Designing a minibinder for a STAS domain

The surface our binder covers is mostly helical, bordered by loops, with nonpolar side chains set among charged and polar ones. It belongs to a STAS domain-containing protein from Synechococcus lacustris.

Here is the target: LKSFKLYCPMRITKGGHQEWQIVFIEGAVDSKTSSELRAFLDIEVSHEMPVALELSKVPFMSSAGLRTLLLLHQKTKNAGTQLALVGMVNEIIETMRITGFLQHFTLIDSVELLPST

And here is our starting design, a helical minibinder of 93 residues: QFFEEFEDEGFVERLLNGTPEEKEEAFAEFYMEMLAELDGDEEEFAEIAKPLPPELAEKFMEVFRKYVETGDTPEVFEAFREAYADYIRKAAQ

The two are predicted to dock like this:
Amino acid sequence: LKSFKLYCPMRITKGGHQEWQIVFIEGAVDSKTSSELRAFLDIEVSHEMPVALELSKVPFMSSAGLRTLLLLHQKTKNAGTQLALVGMVNEIIETMRITGFLQHFTLIDSVELLPST
Amino acid sequence: QFFEEFEDEGFVERLLNGTPEEKEEAFAEFYMEMLAELDGDEEEFAEIAKPLPPELAEKFMEVFRKYVETGDTPEVFEAFREAYADYIRKAAQ
Repeated sequence: LKSFKLYCPMRITKGGHQEWQIVFIEGAVDSKTSSELRAFLDIEVSHEMPVALELSKVPFMSSAGLRTLLLLHQKTKNAGTQLALVGMVNEIIETMRITGFLQHFTLIDSVELLPST
Repeated sequence: QFFEEFEDEGFVERLLNGTPEEKEEAFAEFYMEMLAELDGDEEEFAEIAKPLPPELAEKFMEVFRKYVETGDTPEVFEAFREAYADYIRKAAQ
């Protein structure tokens, strides 16, 4: 147990702001929790309407997490709508910069700053 | 379950703080996994590569086409690693 990091469950809730669907995520987005997030996005979120992921309580995002964001980006782009990433911490931003994916995404500081569509 | 968290942190640690070789490997691993998720869809991969610097994007498309031809091979992994290494060397000049 001392060599193992305790698993902290990720929490996902959905809200709204104007036309935006807001998905609030709390906790690490890793290989396992990415599966939970993908299932939630497939079931509870319309990819034909604007989607914002509120990430201010996500301290860590793995390779699987980054791939989930990119696949969601492609789905919303293909559907002709928008994806915004809200409140993302610097470590995740830097990881996205290094992998070359940062420029795909619209980064917003807070939900109140989401543009009207 | 817990081992997945250590592996995931290892990717981030290598990519952000690793040796040049470790960064190259982490980068290549990321794109190899992305290729597998895209299942050979060239249009989706081209959209993913588009925001990259033009020289890197062009090289990545060459490697993607090799992946479609030969599959998940060590040669394709090395090609991604080399493309990233070349990009980093040019950016340092």

All structures and binding outcomes here come from a prediction model, and none has been measured in an experiment. Each round makes a few replacements in the working design, the best so far, and is judged against it. The replaced residues always belong to the binder, and the partners they touch belong to the target.

Round 1. We begin with E9→R and F11→Q in the first helix and P51→F in the third. E9 grazes target F60, F11 rests on S63, and P51 sits against Q103 and H104. Together they are predicted to improve binding, and we keep all three. The pose shifts: R9 settles onto F60, Q11 only brushes S63, and F51 spreads across H73, Q74, K77 and H104. An aromatic ring offers more packing surface than proline, which may help, though the credit is shared.

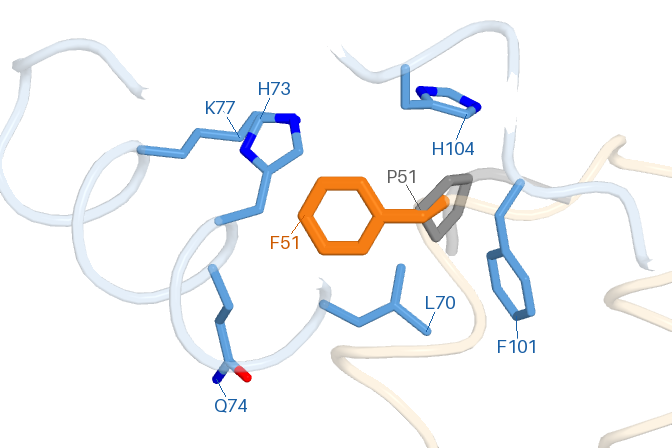
P51→F near target H73, Q74, K77 and H104, with the old binder overlaid on the new pose, the old side chain gray, the new one orange and target residues blue. Here and below, any dashes link polar atoms that lie close in one sampled model; the text goes by what most predictions agree on, which may be fewer bonds.

Round 2. Next come Q1→S, E5→D and Y31→F. Q1 touches target Y7 and K32, E5 lies near the like-charged D30, and Y31, in the second helix, packs against F101 while hydrogen bonding to the backbone of T99. The set is predicted to weaken binding, so we drop it. S1 and D5 make no lasting contact. F31 still meets F101, but has no hydroxyl for the hydrogen bond, a plausible part of the cost.

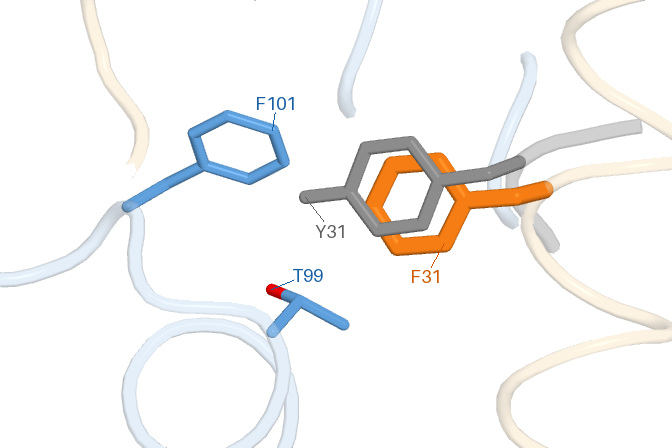
Y31→F beside target T99 and F101.

Round 3. Now we try two lysines, E5→K near target D30, and I48→K in the third helix, where isoleucine leans on target F101. The pair is predicted to impair binding severely, and we discard it. The model cannot place the binder reliably, so we have no new contacts to read. Putting a charge into a nonpolar contact is a likely problem.

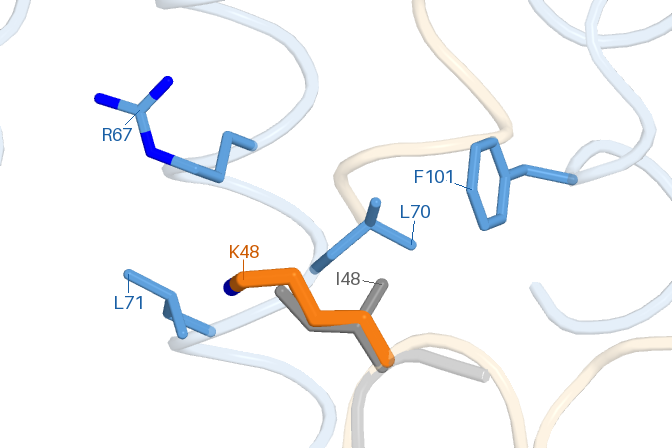
I48→K, overlaid on the earlier pose, near target L70, L71 and F101.

Round 4. E5→K returns with E47→R and I48→H. E5 is still near target D30, E47 lies against Q74, and I48 against F101. Predicted binding weakens sharply, again without a trustworthy pose, and the working design stands. Position 48 may need a nonpolar side chain, but both attempts include K5, so we cannot separate the causes.

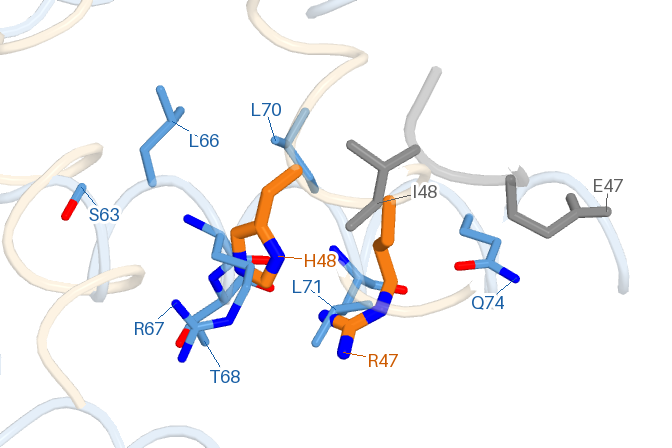
I48→H and E47→R, overlaid on the earlier pose, near target R67, L70, L71 and Q74.

Round 5. Consider L16→S and F27→L. L16, in the first helix, packs against target E91 and E94, while F27, in the second, skims I98 and T99. This combination is predicted to impair binding and is set aside. L27 does reach I98, but S16 only grazes its neighbors, and binder E13 now lies near the like-charged target E91. Lost packing and added repulsion could both contribute.

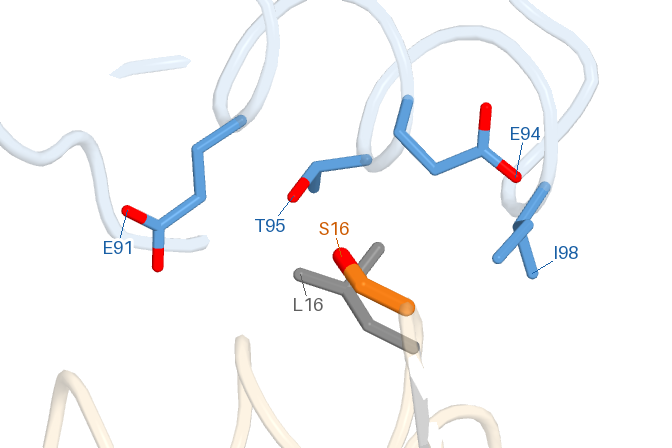
L16→S near target E91, E94, T95 and I98.

Round 6. Here we make E4→N, L15→W and F51→S. E4 brushes target S31, L15 rests on I98, and F51 covers the patch around H73 and H104. The model predicts much weaker binding, so none is kept. No dependable pose emerges. Tryptophan may crowd I98, and serine may leave the ring's patch uncovered.

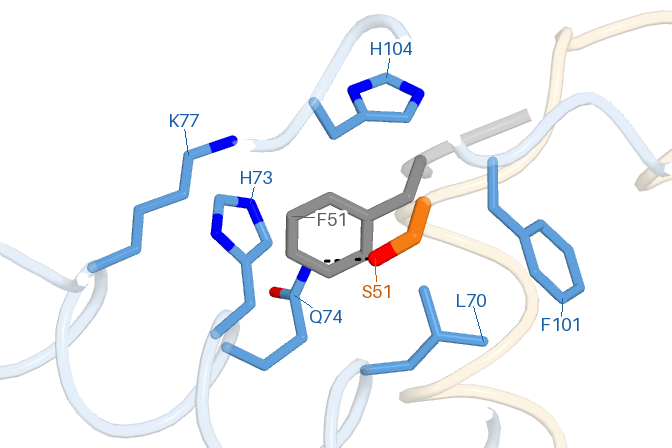
F51→S near target H73, Q74, K77 and H104.

Round 7. We turn to D8→Y, F30→S and E44→M, one in each of the first three helices. D8 hydrogen bonds to the side chain and backbone of target S31, F30 packs against S63, L66 and T99, and E44 touches L71. Binding is predicted to weaken greatly, and we leave these behind. The pose is too uncertain to interpret, but losing a hydrogen-bonding carboxylate and a large ring together is plausibly expensive.

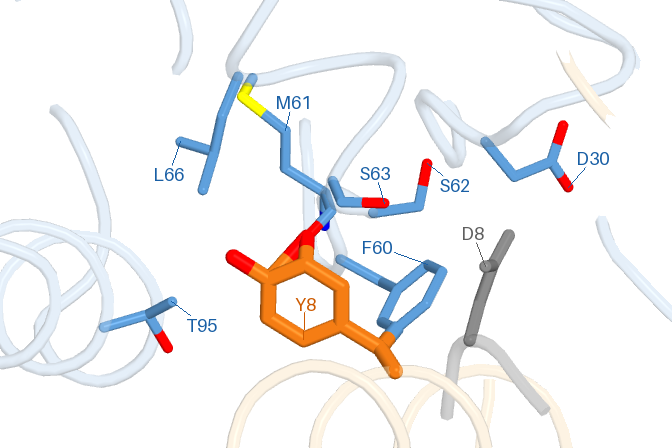
D8→Y near target D30, F60 and S62.

Round 8. Take D8→E and L16→V. D8 holds target S31 and touches F60 and S62, while L16 lies on E91 and E94. These replacements are predicted to strengthen binding, and both join the working design. E8 keeps the hydrogen bonds and adds packing on S31, despite the nearby negative charge of target D30. V16 retains E94, and binder Y84 now meets target I98. Glutamate's extra reach may suit this loop, although its effect is not isolated.

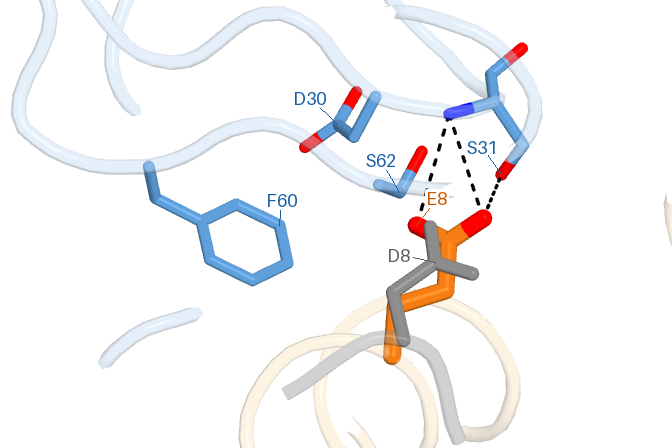
D8→E with target D30, S31, F60 and S62.

Round 9. The replacements are V12→I, E33→T and M34→L. In the first helix, V12 packs against target F60 and E91; in the second, E33 hydrogen bonds to S63 and M34 touches F101. Predicted binding improves, and we carry all three forward. I12 has the same partners, T33 gives up the hydrogen bond, and L34 lies along R67. Binder F27 also settles onto target I98. Closer nonpolar packing may outweigh the lost bond.

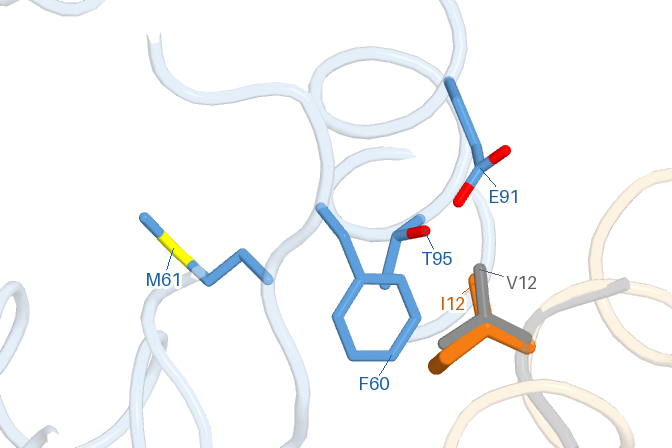
V12→I near target F60, M61, E91 and T95.

Round 10. Now come E8→S, I12→V and Y31→F. E8 hydrogen bonds to target S31 and S62, I12 sits on F60 and E91, and Y31 bonds to the T99 backbone. The trio is predicted to impair binding heavily, and we reject it. V12 and F31 keep their packing partners, but the bond to T99 goes, and S8 merely grazes F60. Serine is probably too short to reach the loop, so two polar anchors vanish at once.

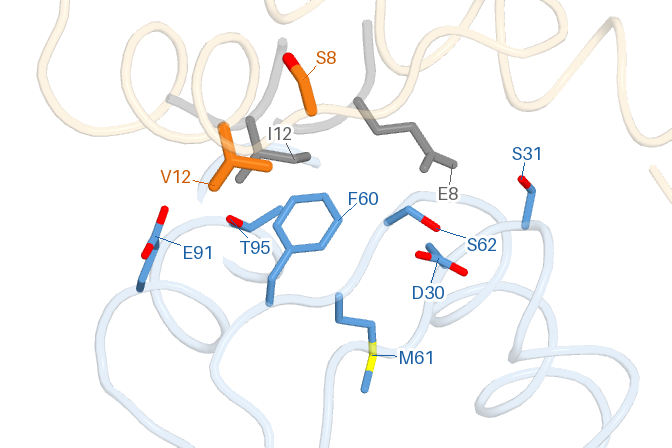
E8→S and I12→V near target S31, F60, S62 and E91.

Round 11. We try F27→Y, Y31→W and V63→A. F27 packs against target I98 and T99, Y31 engages T99 and F101, and V63, in the fourth helix, has no regular partner. The prediction is for weaker binding, so the working design stays. Y27 keeps only I98, W31 keeps only F101, and A63 remains out of contact. Binder L52 and P53 also leave target G100. The larger rings may fit poorly around T99.

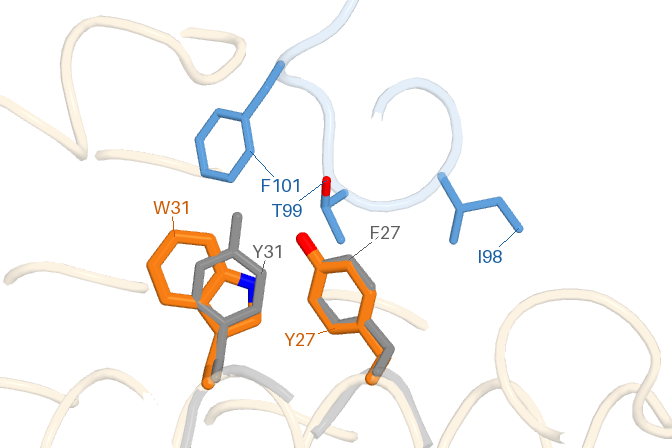
Y31→W and F27→Y with target I98, T99 and F101.

Round 12. This time Y31→W is paired with N17→Y. Y31 has its hold on target T99 and F101, while N17, in the first helix, makes no steady contact. The pair is predicted to weaken binding and is not adopted. Y17 gains packing on E91, but W31 again loses T99. Like phenylalanine, tryptophan lacks the hydroxyl that appears to matter here.

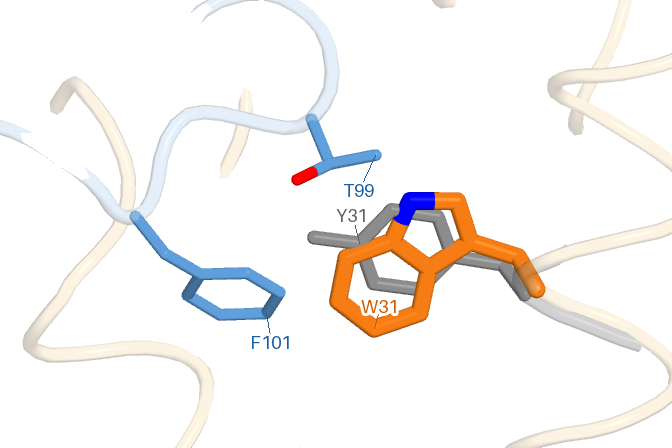
Y31→W beside target T99 and F101.

Round 13. N17→Y now comes with E75→A and Y87→Q, both in the fifth helix. None of the old residues touches the target consistently. This set is predicted to improve binding and becomes part of the working design. Y17 lies on target E91, binder L15 gains T95, and binder E13 is no longer close to E91. A75 and Q87 make no steady contact, so their role is unclear. The result points toward W31 as the previous round's liability.

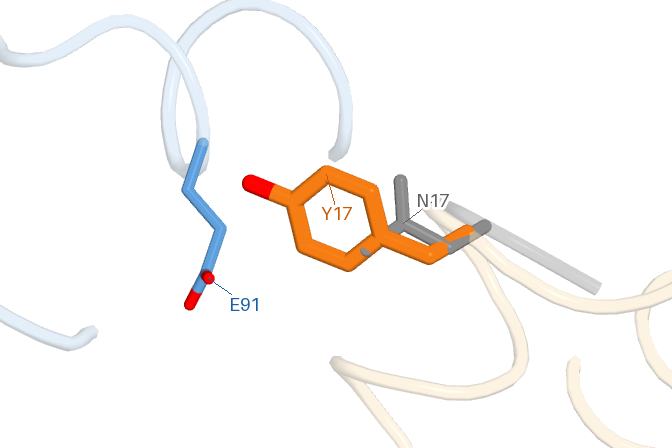
N17→Y beside target E91.

Round 14. Next are Q1→R, F27→M and L34→Y. Q1 touches target K32, F27 covers I98 and T99, and L34 rests on R67. Binding is predicted to be far weaker, and we keep none of them. R1 only brushes K32, M27 retains both partners, and Y34 adds L70. Elsewhere, binder L15, E37 and F51 lose contacts with target T95, R67 and Q74, respectively. The bulky tyrosine may disturb the fit, though the contacts hardly explain so large a drop.

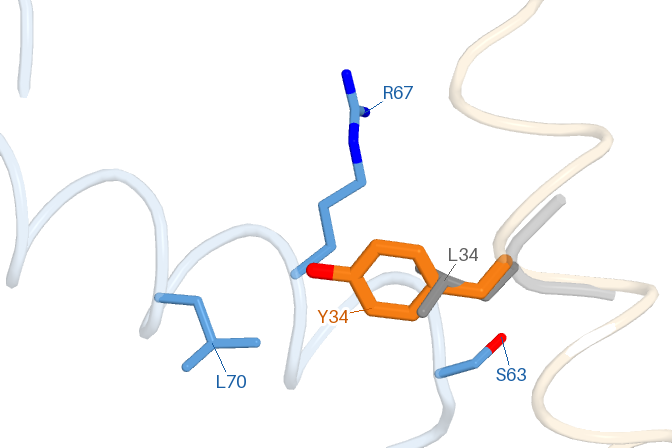
L34→Y near target S63, R67 and L70.

Round 15. We make E4→R, V16→A and F51→P. E4 has no regular partner, V16 touches target E94, and F51 now packs against L70, H73, Q74, F101 and H104. The model predicts greatly impaired binding, so these are dropped. It finds no convincing pose. Returning to proline probably sacrifices the ring's broad contact, in line with rounds 1 and 6, though other replacements accompany it each time.

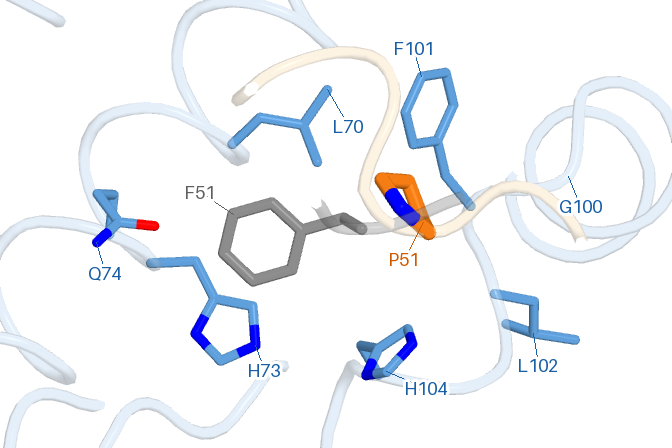
F51→P, overlaid on the earlier pose, near target L70, H73, Q74, F101 and H104.

Round 16. Consider E5→D, F27→W and L56→I. E5 grazes target K5 and D30, F27 lies on I98 and T99, and L56, in the fourth helix, skims T99. Together they are predicted to weaken binding, and we pass on them. W27 adds a hydrogen bond to the I98 backbone, but D5 presses against the like-charged D30, and I56 only brushes T99 and G100. Repulsion may offset the new bond.

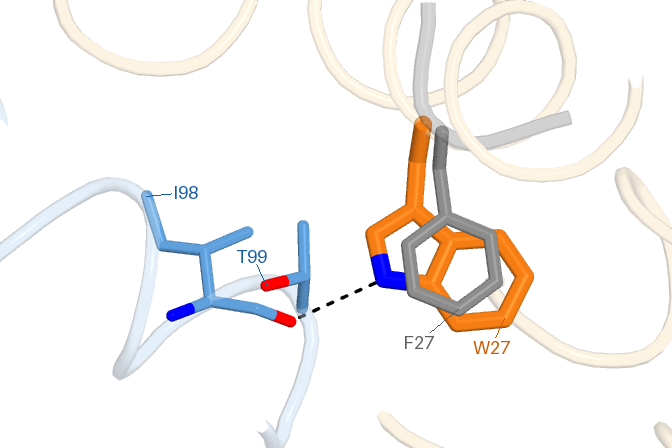
F27→W with target I98 and T99.

Round 17. Here L56→I goes with F6→R, in the first helix. L56 skims target T99, and F6 has no stable partner. These are predicted to impair binding, and the working design is unchanged. Neither new residue holds a contact, and binder F27 slips off target T99. Branched isoleucine may disturb the binder's own packing, but the contacts leave the cause open.

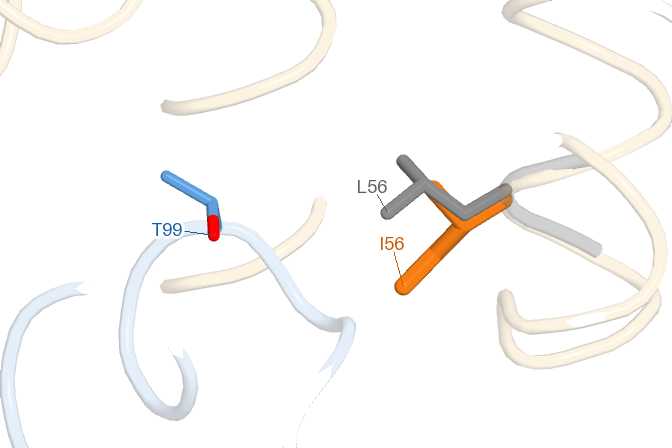
L56→I near target T99.

The best design overall is the one from round 13, which also carries the replacements of rounds 1, 8 and 9. It is predicted to bind far more strongly than the start, with a confidently modelled interface.

Its sequence is: QFFEEFEERGQIERLVYGTPEEKEEAFAEFYMTLLAELDGDEEEFAEIAKFLPPELAEKFMEVFRKYVETGDTPAVFEAFREAYADQIRKAAQ

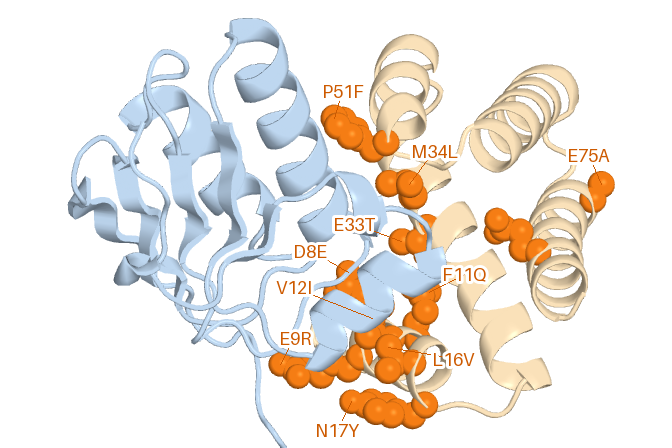
The final complex, with the target pale blue, the binder pale orange and side chains that differ from the start as orange spheres.

So what does this target want? Because replacements always come in groups, we are inferring each position's needs. The predictions favor a broad nonpolar face on the binder: F51 over target L70, H73, Q74, F101 and H104, I48 against L70 and F101, F30 against L66, and L15 and F27 against I98. They favor compact aliphatic side chains at binder positions 12, 16 and 34, facing target F60, E94 and R67, and they accommodate R9 on F60 and Y17 on E91.

They also favor polar anchors: glutamate at binder position 8 for target S31 and S62, and tyrosine at 31 for the T99 backbone. Binder E44 adds a salt bridge to target R67 in the final model. What they suggest avoiding is a small residue at binder position 30 or 51, a charged or polar one at 48, and any replacement at 8 or 31 that gives up those hydrogen bonds.